Client: What stands out at this site on the co-chaperonin GroES?

Consultant: An arginine on one of the strands, with valines and isoleucines nearby and a run of glutamates off to one side. The structures and binding outcomes here are all computed, and none comes from an experiment.

Client: The target sequence is: MTNKAQLTPLEDHILIEAIEEENKTRSGILLPDNKEKPSKGRVVAVGNGKILDNGNRAPIDVKVGDIVYFTKYAPDELDVDGTKYLVIKQSSILAKQ

The starting antibody Fv is: VH: EVQLQQSGAELVRPGALVKLSCKASGFKSKSGFDHWVKQRPEQGLELIGWIYPSTGATIYDPKFQDKASITADTSSNTAYLQLSSLTSEDTAVYYCARLDLSARFYWGQGTTLTVSS VL: DIKMTQSPSSMSASLGESVTITCKASRDISDFVSWYQQKPWKSPKTLIYYGDKLADGVPSRFSGSGSGQDYSLTISSLESDDTATYYCLQYLSTDVTFGSGTKLELK

Predicted starting complex, target first:
């Protein structure tokens, strides 16, 4: 039995590990960081869904293993046992692949 | 040095149960997707399934759903593959492989399983 | 389910030559492709990850290229030790899938 000592996202929160990105053009020229481009990461945990006013839960549209895109500053960062996680609400995820 | 060290070869009877292990060492993070892959002689690789040890999330390929059980122990950085109701079709080399979140894919050395009556 | 179509299935080449092996994915996999080498009775060895990145300890005569659905492994300056089977795999999905392999023999 696997020990779940890690974070469990609540409601519609999604736990992501970021994928390293290069901030440059196709020619390899580095762009200034004043141009916001989506970040990407891989989903490692999902919540059970936002609790609605009627007590039901909204569905979660992403699953563990998905690649997702989000704006650089949308997630909160957490360090747990040397692993950096990103936590984000589902509504702040721009797209999945 | 980054390494996935798998348990030793197994020779077992049909109908038996076996548990294979894969210990990770040298990784900076204990996070990643630990995959189990089957390779029969002169065949390609077949995904059995994977586990994300930090949460225990698992996925199985449908043809292994009733054959395989994947677990992990985060304190020892070890993933396990349990195979049940063994038949001659389970004779293969079994690899663990870790997809780390820097988009790198690492392989263990493999464990040979022979199912013989 | 993302299918990886690898070609050719086999090839022969001379020492010092250059060869190129290709994989086509059934959909855009955004550089989530890895190339590995497997010799008989040996475990797979990662050569290339994330499309074009060289794995640690792998000689620079191995290179990856491509984008979208179309990816290639090029092996330059072939050595006798390069006799092996080469595979691609996609990991855009953690439900990874593998190419069928390319058996490379040196003349």
């Amino acid at each position: 039995m696997t020990n779940k000592a890690q974070l469990t996202p609540l409601e519609d929160h999604i736990l992501i590990e970021a994928i390293e990105e290069e901030n440059k053009t196709r020619s390899g020229i580095l762009l200034p960081d004043n141009k916001e481009k989506p970040s990407k990461g891989r989903v490692v945990a999902v919540g059970n869904g936002k609790i609605l006013d009627n007590g039901n839960r909204a569905p979660i549209d992403v699953k563990v293993g998905d690649i997702v895109y989000f704006t650089k500053y949308a997630p909160d960062e957490l360090d747990v046992d040397g692993t950096k996680y990103l936590v984000i609400k589902q509504s702040s995820i721009l797209a999945k692949q | 040095e980054v390494q996935l060290q798998q348990s030793g070869a197994e020779l077992v009877r049909p109908g038996a149960l076996v548990k294979l292990s894969c210990k990770a060492s040298g990784f900076k993070s204990k996070s990643g997707f630990d995959h189990w892959v089957k390779q029969r002689p002169e065949q390609g690789l077949e995904l059995i399934g994977w586990i994300y040890p930090s949460t225990g999330a698992t996925i199985y390929d449908p043809k292994f759903q009733d054959k395989a059980s994947i677990t992990a122990d985060t304190s020892s950085n070890t993933a396990y593959l349990q195979l049940s109701s063994l038949t001659s079709e389970d004779t293969a080399v079994y690899y663990c492989a870790r997809l780390d979140l820097s988009a790198r894919f690492y392989w263990g050395q493999g464990t040979t399983l022979t199912v013989s009556s | 389910d993302i299918k990886m179509t690898q070609s050719p299935s086999s090839m022969s080449a001379s020492l010092g030559e250059s060869v190129t092996i290709t994989c086509k994915a059934s959909r855009d996999i955004s550089d989530f492709v890895s190339w590995y080498q497997q010799k008989p009775w040996k475990s797979p060895k990662t050569l290339i990850y994330y499309g074009d990145k060289l794995a640690d300890g792998v000689p620079s005569r191995f290179s990856g290229s491509g984008s979208g659905q179309d990816y290639s492994l090029t092996i330059s300056s072939l050595e006798s030790d390069d006799t092996a089977t080469y595979y691609c795999l996609q990991y855009l999905s953690t439900d990874v899938t593998f190419g069928s392999g390319t058996k490379l023999e040196l003349k």

Numbering is sequential along each chain. Where does the antibody sit?

Consultant: I'll mark its residues VH or VL; the rest belong to the target. That arginine, R42, meets VH F33 and hydrogen-bonds to the backbone of VL Y91 and L92. VH covers E17, V44 and V64, while VL covers I19, K40, I67 and Q97. Each variant is built on and compared with the reference, the best design so far.

Client: What happens with VH K30G and L101P?

Consultant: VH K30, in CDR-H1, only grazes T83, and VH L101, in CDR-H3, rests against E17. The variant is predicted to bind more tightly and becomes the reference. The glycine backbone hydrogen-bonds to T83, while the proline keeps E17 and adds a backbone-to-backbone hydrogen bond with E20. VH Y52 gains packing against E17 and Y85, though VH S31 loses its bond to E17. Glycine's freedom and proline's stiffness may each help position a loop, but their effects can't be separated.

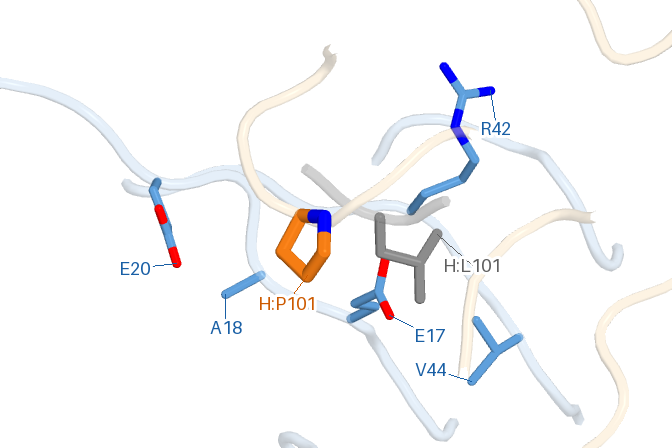
VH L101P near target E17, A18 and E20, with the old side chain gray, the new one orange and target residues blue. Here and below, any dashes link polar atoms that lie close in one sampled model; the text counts only contacts that most of the models share.

Client: How about VH S31D with F33L?

Consultant: Both are in CDR-H1, where VH S31 now just skims E17, T83 and Y85, and VH F33 lies against R42 and V44. Together they are predicted to weaken binding greatly, leaving no reliable placement on the target. Aspartate may repel E17, and leucine lacks a flat ring to lay against arginine. Either could be responsible.

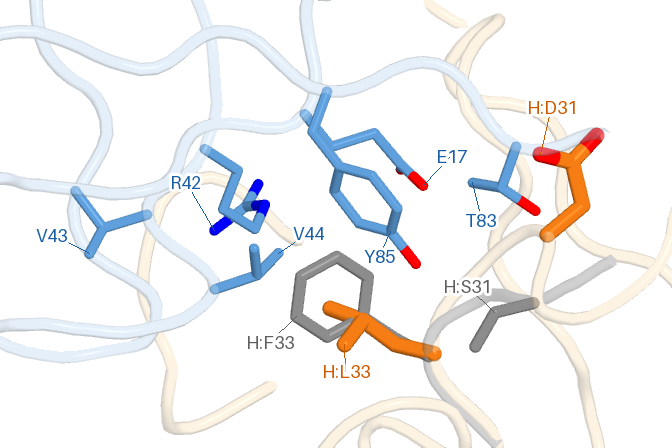
VH F33L and S31D overlaid on the reference pose, near target E17, R42 and V44.

Client: And VH P101E alone?

Consultant: The proline touches E17 and shares a backbone bond with E20. This variant is predicted to bind more weakly. The backbone bond survives, but the glutamate leaves E17 and sits against E20. Repulsion between like charges is the likely cost.

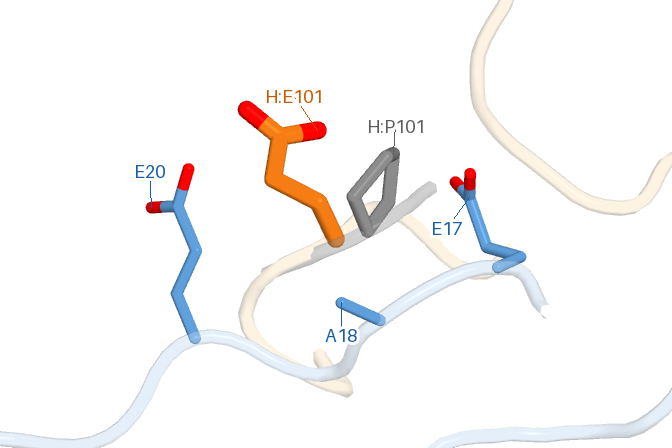
VH P101E with target E17, A18 and E20.

Client: What if VH S31G is paired with VL T94P?

Consultant: The serine has only those glancing contacts, and VL T94, in CDR-L3, touches G65. Predicted binding is about the same, so the reference stays. The proline reaches R42 as well as G65, and the backbone of VH G32 bonds to E17. VH W50 loses G65 and VH T55 loses V44, however, so gains and losses may cancel.

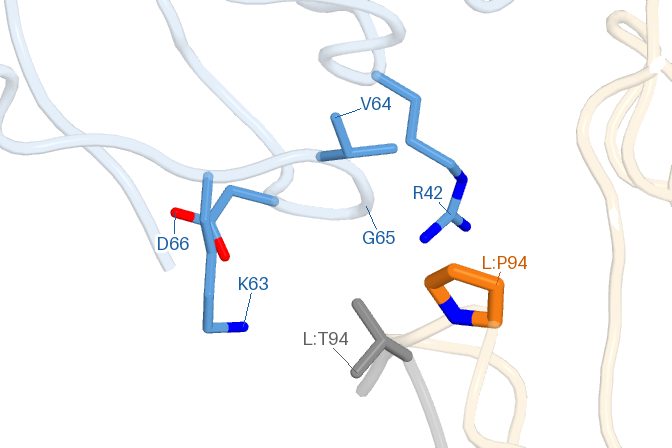
VL T94P with target R42, V64 and G65.

Client: Take VH K28L, VH P101R and VL D31Q together.

Consultant: VH K28 brushes G82, VH P101 contacts E17 and E20, and VL D31, in CDR-L1, brushes R26. The set leaves predicted binding essentially unchanged and isn't kept. The arginine forms a salt bridge with E17 and bonds to the K84 backbone, but loses the E20 backbone bond. The leucine and glutamine make no lasting contact. A positive charge plausibly suits this acidic patch, though it may only replace what proline offered.

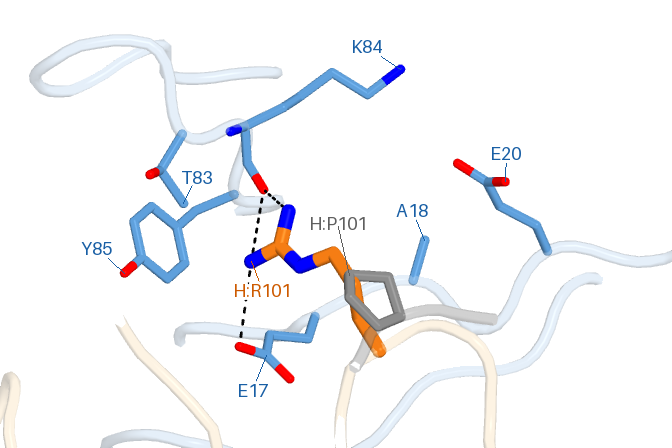
VH P101R with target E17, E20 and K84.

Client: What do VH F33R, VH P53L and VL L92V do?

Consultant: VH F33 covers R42 and V44, and VH P53, in CDR-H2, grazes Q6. VL L92 bonds to R42 through its backbone and nestles against I67 and Q97. The variant is predicted to bind far more weakly, and the model can't settle on a complex. An arginine facing R42 is a natural suspect, but removing proline could reshape CDR-H2, and valine has less reach than leucine.

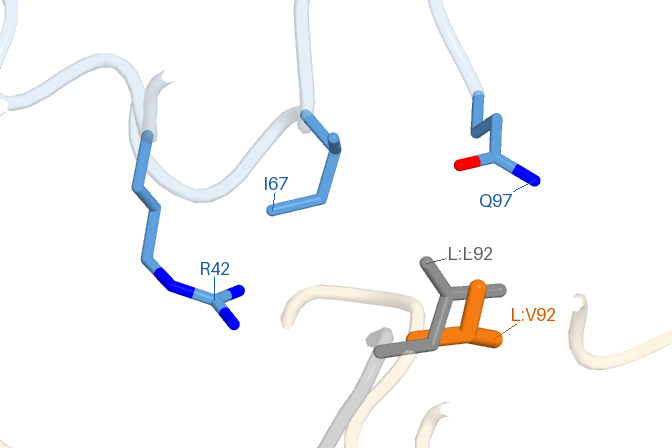
VL L92V with target R42, I67 and Q97.

Client: And VH S102G with VL L92D?

Consultant: VH S102, in CDR-H3, lightly touches E20, while VL L92 contacts R42, I67 and Q97. These mutations are predicted to weaken binding sharply, with no dependable pose to inspect. Aspartate might seem a good partner for R42, but it would put a charge against the greasy I67. The glycine could also loosen CDR-H3.

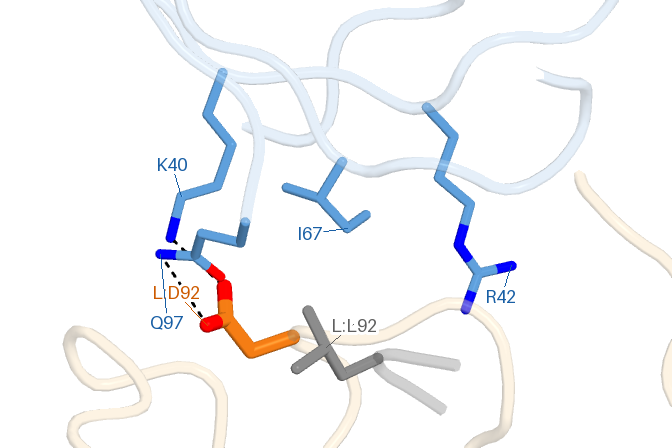
VL L92D with target K40, R42, I67 and Q97.

Client: Suppose VL takes D31E, D52Y and L92I.

Consultant: VL D31 and VL D52, the latter in CDR-L2, both skim R26, and VL L92 sits by R42, I67 and Q97. The prediction shows little change in binding, and the reference stands. The glutamate forms a salt bridge with R26, and the tyrosine leans against that same arginine. Isoleucine keeps R42 and Q97 but loses I67. It seems an acceptable hydrophobic substitute, unless the R26 contacts are masking a cost.

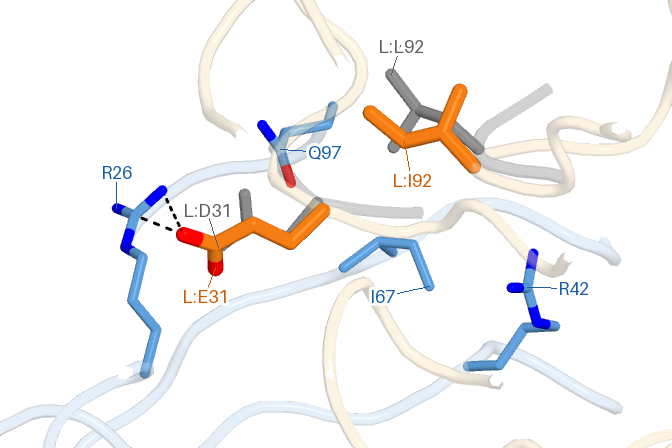
VL L92I and D31E with target R26, R42, I67 and Q97.

Client: What about VH S31G by itself?

Consultant: The serine sits at the fringe of E17, T83 and Y85. Without its side chain, the antibody is predicted to bind about as tightly, so the mutation isn't adopted here. VH G32 gains a backbone bond to E17, while VH G30 loses its bond to T83. The loop appears to trade one anchor for another.

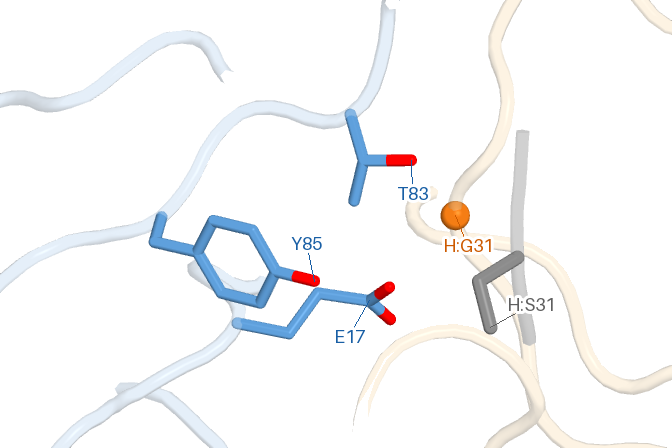
VH S31G with target E17, T83 and Y85.

Client: How does VH F33Y fare with VL D52N?

Consultant: The phenylalanine rests on R42 and V44, and the aspartate only brushes R26. The pair is predicted to bind much more weakly, and no trustworthy pose emerges. VL position 52 accepted tyrosine earlier, so I suspect VH F33Y, whose added hydroxyl may find no room or partner. That remains an inference, since both changed together.

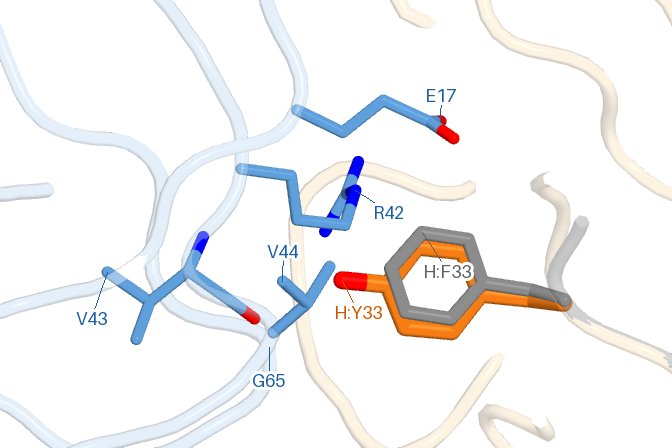
VH F33Y overlaid on the reference pose, near target E17, R42 and V44.

Client: And VL Y91R with L92I?

Consultant: Both CDR-L3 residues hydrogen-bond to R42 through their backbones, and the leucine also touches I67 and Q97. This combination is predicted to weaken binding. The backbone bonds persist, but the new arginine brings a positive charge close to R42, the I67 contact goes, and the pose shifts. Since VL L92I was tolerated in other company, repulsion is the likelier cause.

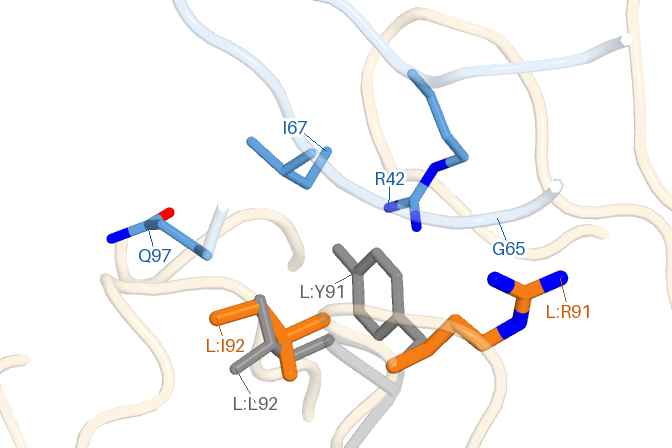
VL L92I and Y91R with target R42, I67 and Q97.

Client: What does VH A103Q do?

Consultant: That CDR-H3 alanine has no persistent contact with the target. With glutamine, the antibody is predicted to bind more tightly, and this becomes the reference. The longer side chain lies against I19 and hydrogen-bonds to R42, while VL Y50 also gains contact with I19. Glutamine probably fills space that alanine left open, offering an uncharged polar tip near the arginine.

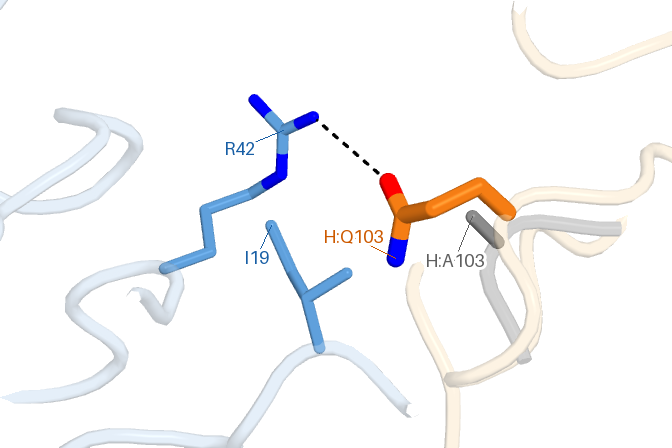
VH A103Q with target I19 and R42.

Client: And its neighbor, with VH R104Y?

Consultant: VH R104 makes no steady contact either. Predicted binding hardly moves, and the reference is unchanged. The tyrosine also stays clear of the target, which probably explains why so different a side chain matters so little.

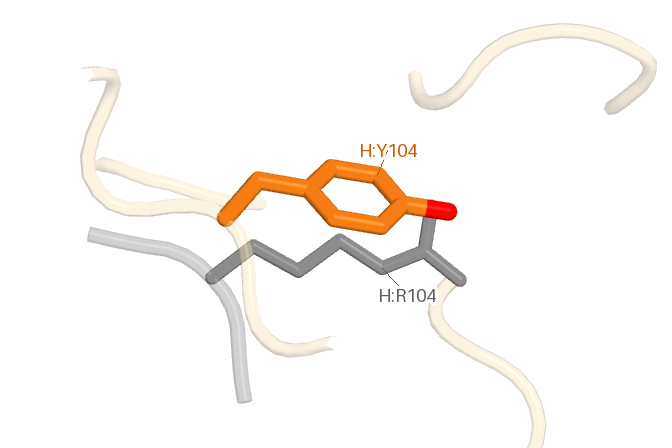
VH R104Y, with no target residue close enough to draw.

Client: What if VH S31G, S54G and R104Y are combined?

Consultant: VH S31 grazes E17 and Y85, VH S54 in CDR-H2 hydrogen-bonds to Y85, and VH R104 is away from the target. The trio is predicted to strengthen binding and becomes the reference. The bond to Y85 goes, and the tyrosine remains out of contact. But VH G30 gains a backbone bond with G82, VH G32 gains one to E17, and VH F33 now touches E17. The glycines may let the loops settle closer. VH S31G and R104Y were each neutral alone, which points to VH S54G or the combination without distinguishing them.

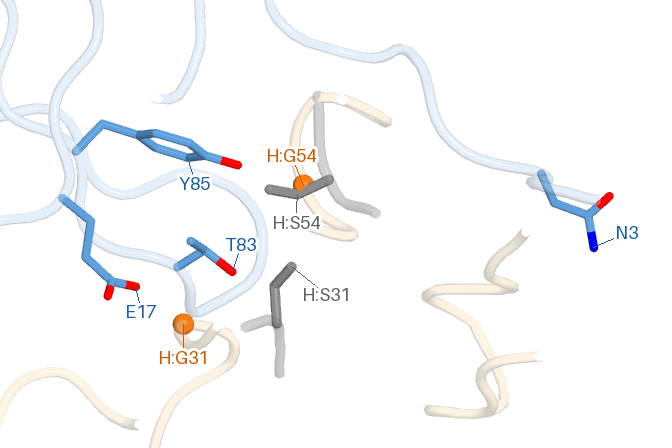
VH S54G and S31G with target N3, E17, T83 and Y85.

Client: How about VH P101T, VL S30R and VL T94S?

Consultant: VH P101 lies against E17 and E20, VL S30 in CDR-L1 hydrogen-bonds to Q97, and VL T94 touches G65. The variant is predicted to bind more weakly and is set aside. The new threonine keeps proline's contacts and adds a hydrogen bond to E20. The arginine touches Q97 without bonding to it, and the new serine scarcely reaches G65. Those losses, or a less rigid CDR-H3, may outweigh the gain.

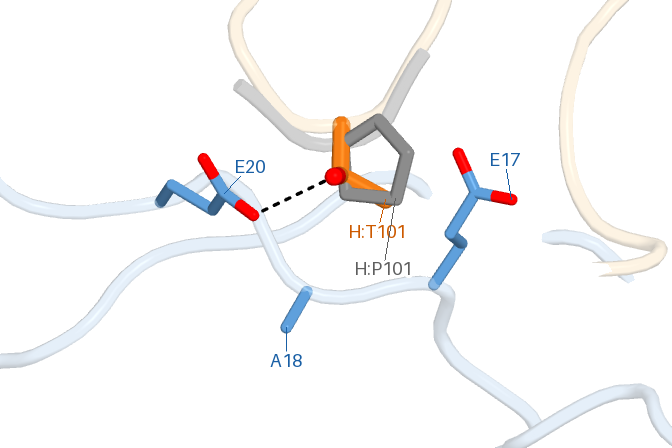
VH P101T with target E17, A18 and E20.

Client: Which design comes out best overall?

Consultant: The one carrying VH K30G, S31G, S54G, L101P, A103Q and R104Y, with VL unchanged. It is predicted to bind far more tightly than the start, with a confidently modelled interface. Its sequence is: VH: EVQLQQSGAELVRPGALVKLSCKASGFKSGGGFDHWVKQRPEQGLELIGWIYPGTGATIYDPKFQDKASITADTSSNTAYLQLSSLTSEDTAVYYCARLDPSQYFYWGQGTTLTVSS VL: DIKMTQSPSSMSASLGESVTITCKASRDISDFVSWYQQKPWKSPKTLIYYGDKLADGVPSRFSGSGSGQDYSLTISSLESDDTATYYCLQYLSTDVTFGSGTKLELK

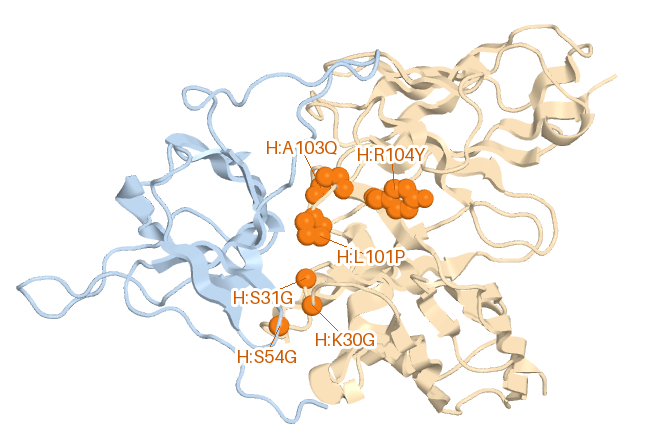
The whole final complex, with the target pale blue, the antibody pale orange and side chains that differ from the start as orange spheres.

Client: So what does this target want from a binder?

Consultant: Around R42, the predictions favor phenylalanine at VH 33, backbone hydrogen bonds from VL 91 and 92, and a leucine-sized hydrophobic side chain at VL 92. Every variant replacing VH F33 has much weaker predicted binding, although none changes it alone.

They also favor aromatics on the surrounding strands and loops: VH W50 against V64, VH Y52 against E17, V44 and Y85, and VL F32 and Y50 by I19 and K40. Glutamine suits VH 103, where it keeps I19 in the final model, though not its bond to R42. Proline at VH 101 and glycines at VH 30, 31 and 54 accompany close backbone contacts with E17, E20, G82 and T83.

The predictions argue against an acid beside E20 and, less directly, against an acid near E17, a charge against I67 or another arginine facing R42. Extra contacts with R26 bring no evident gain.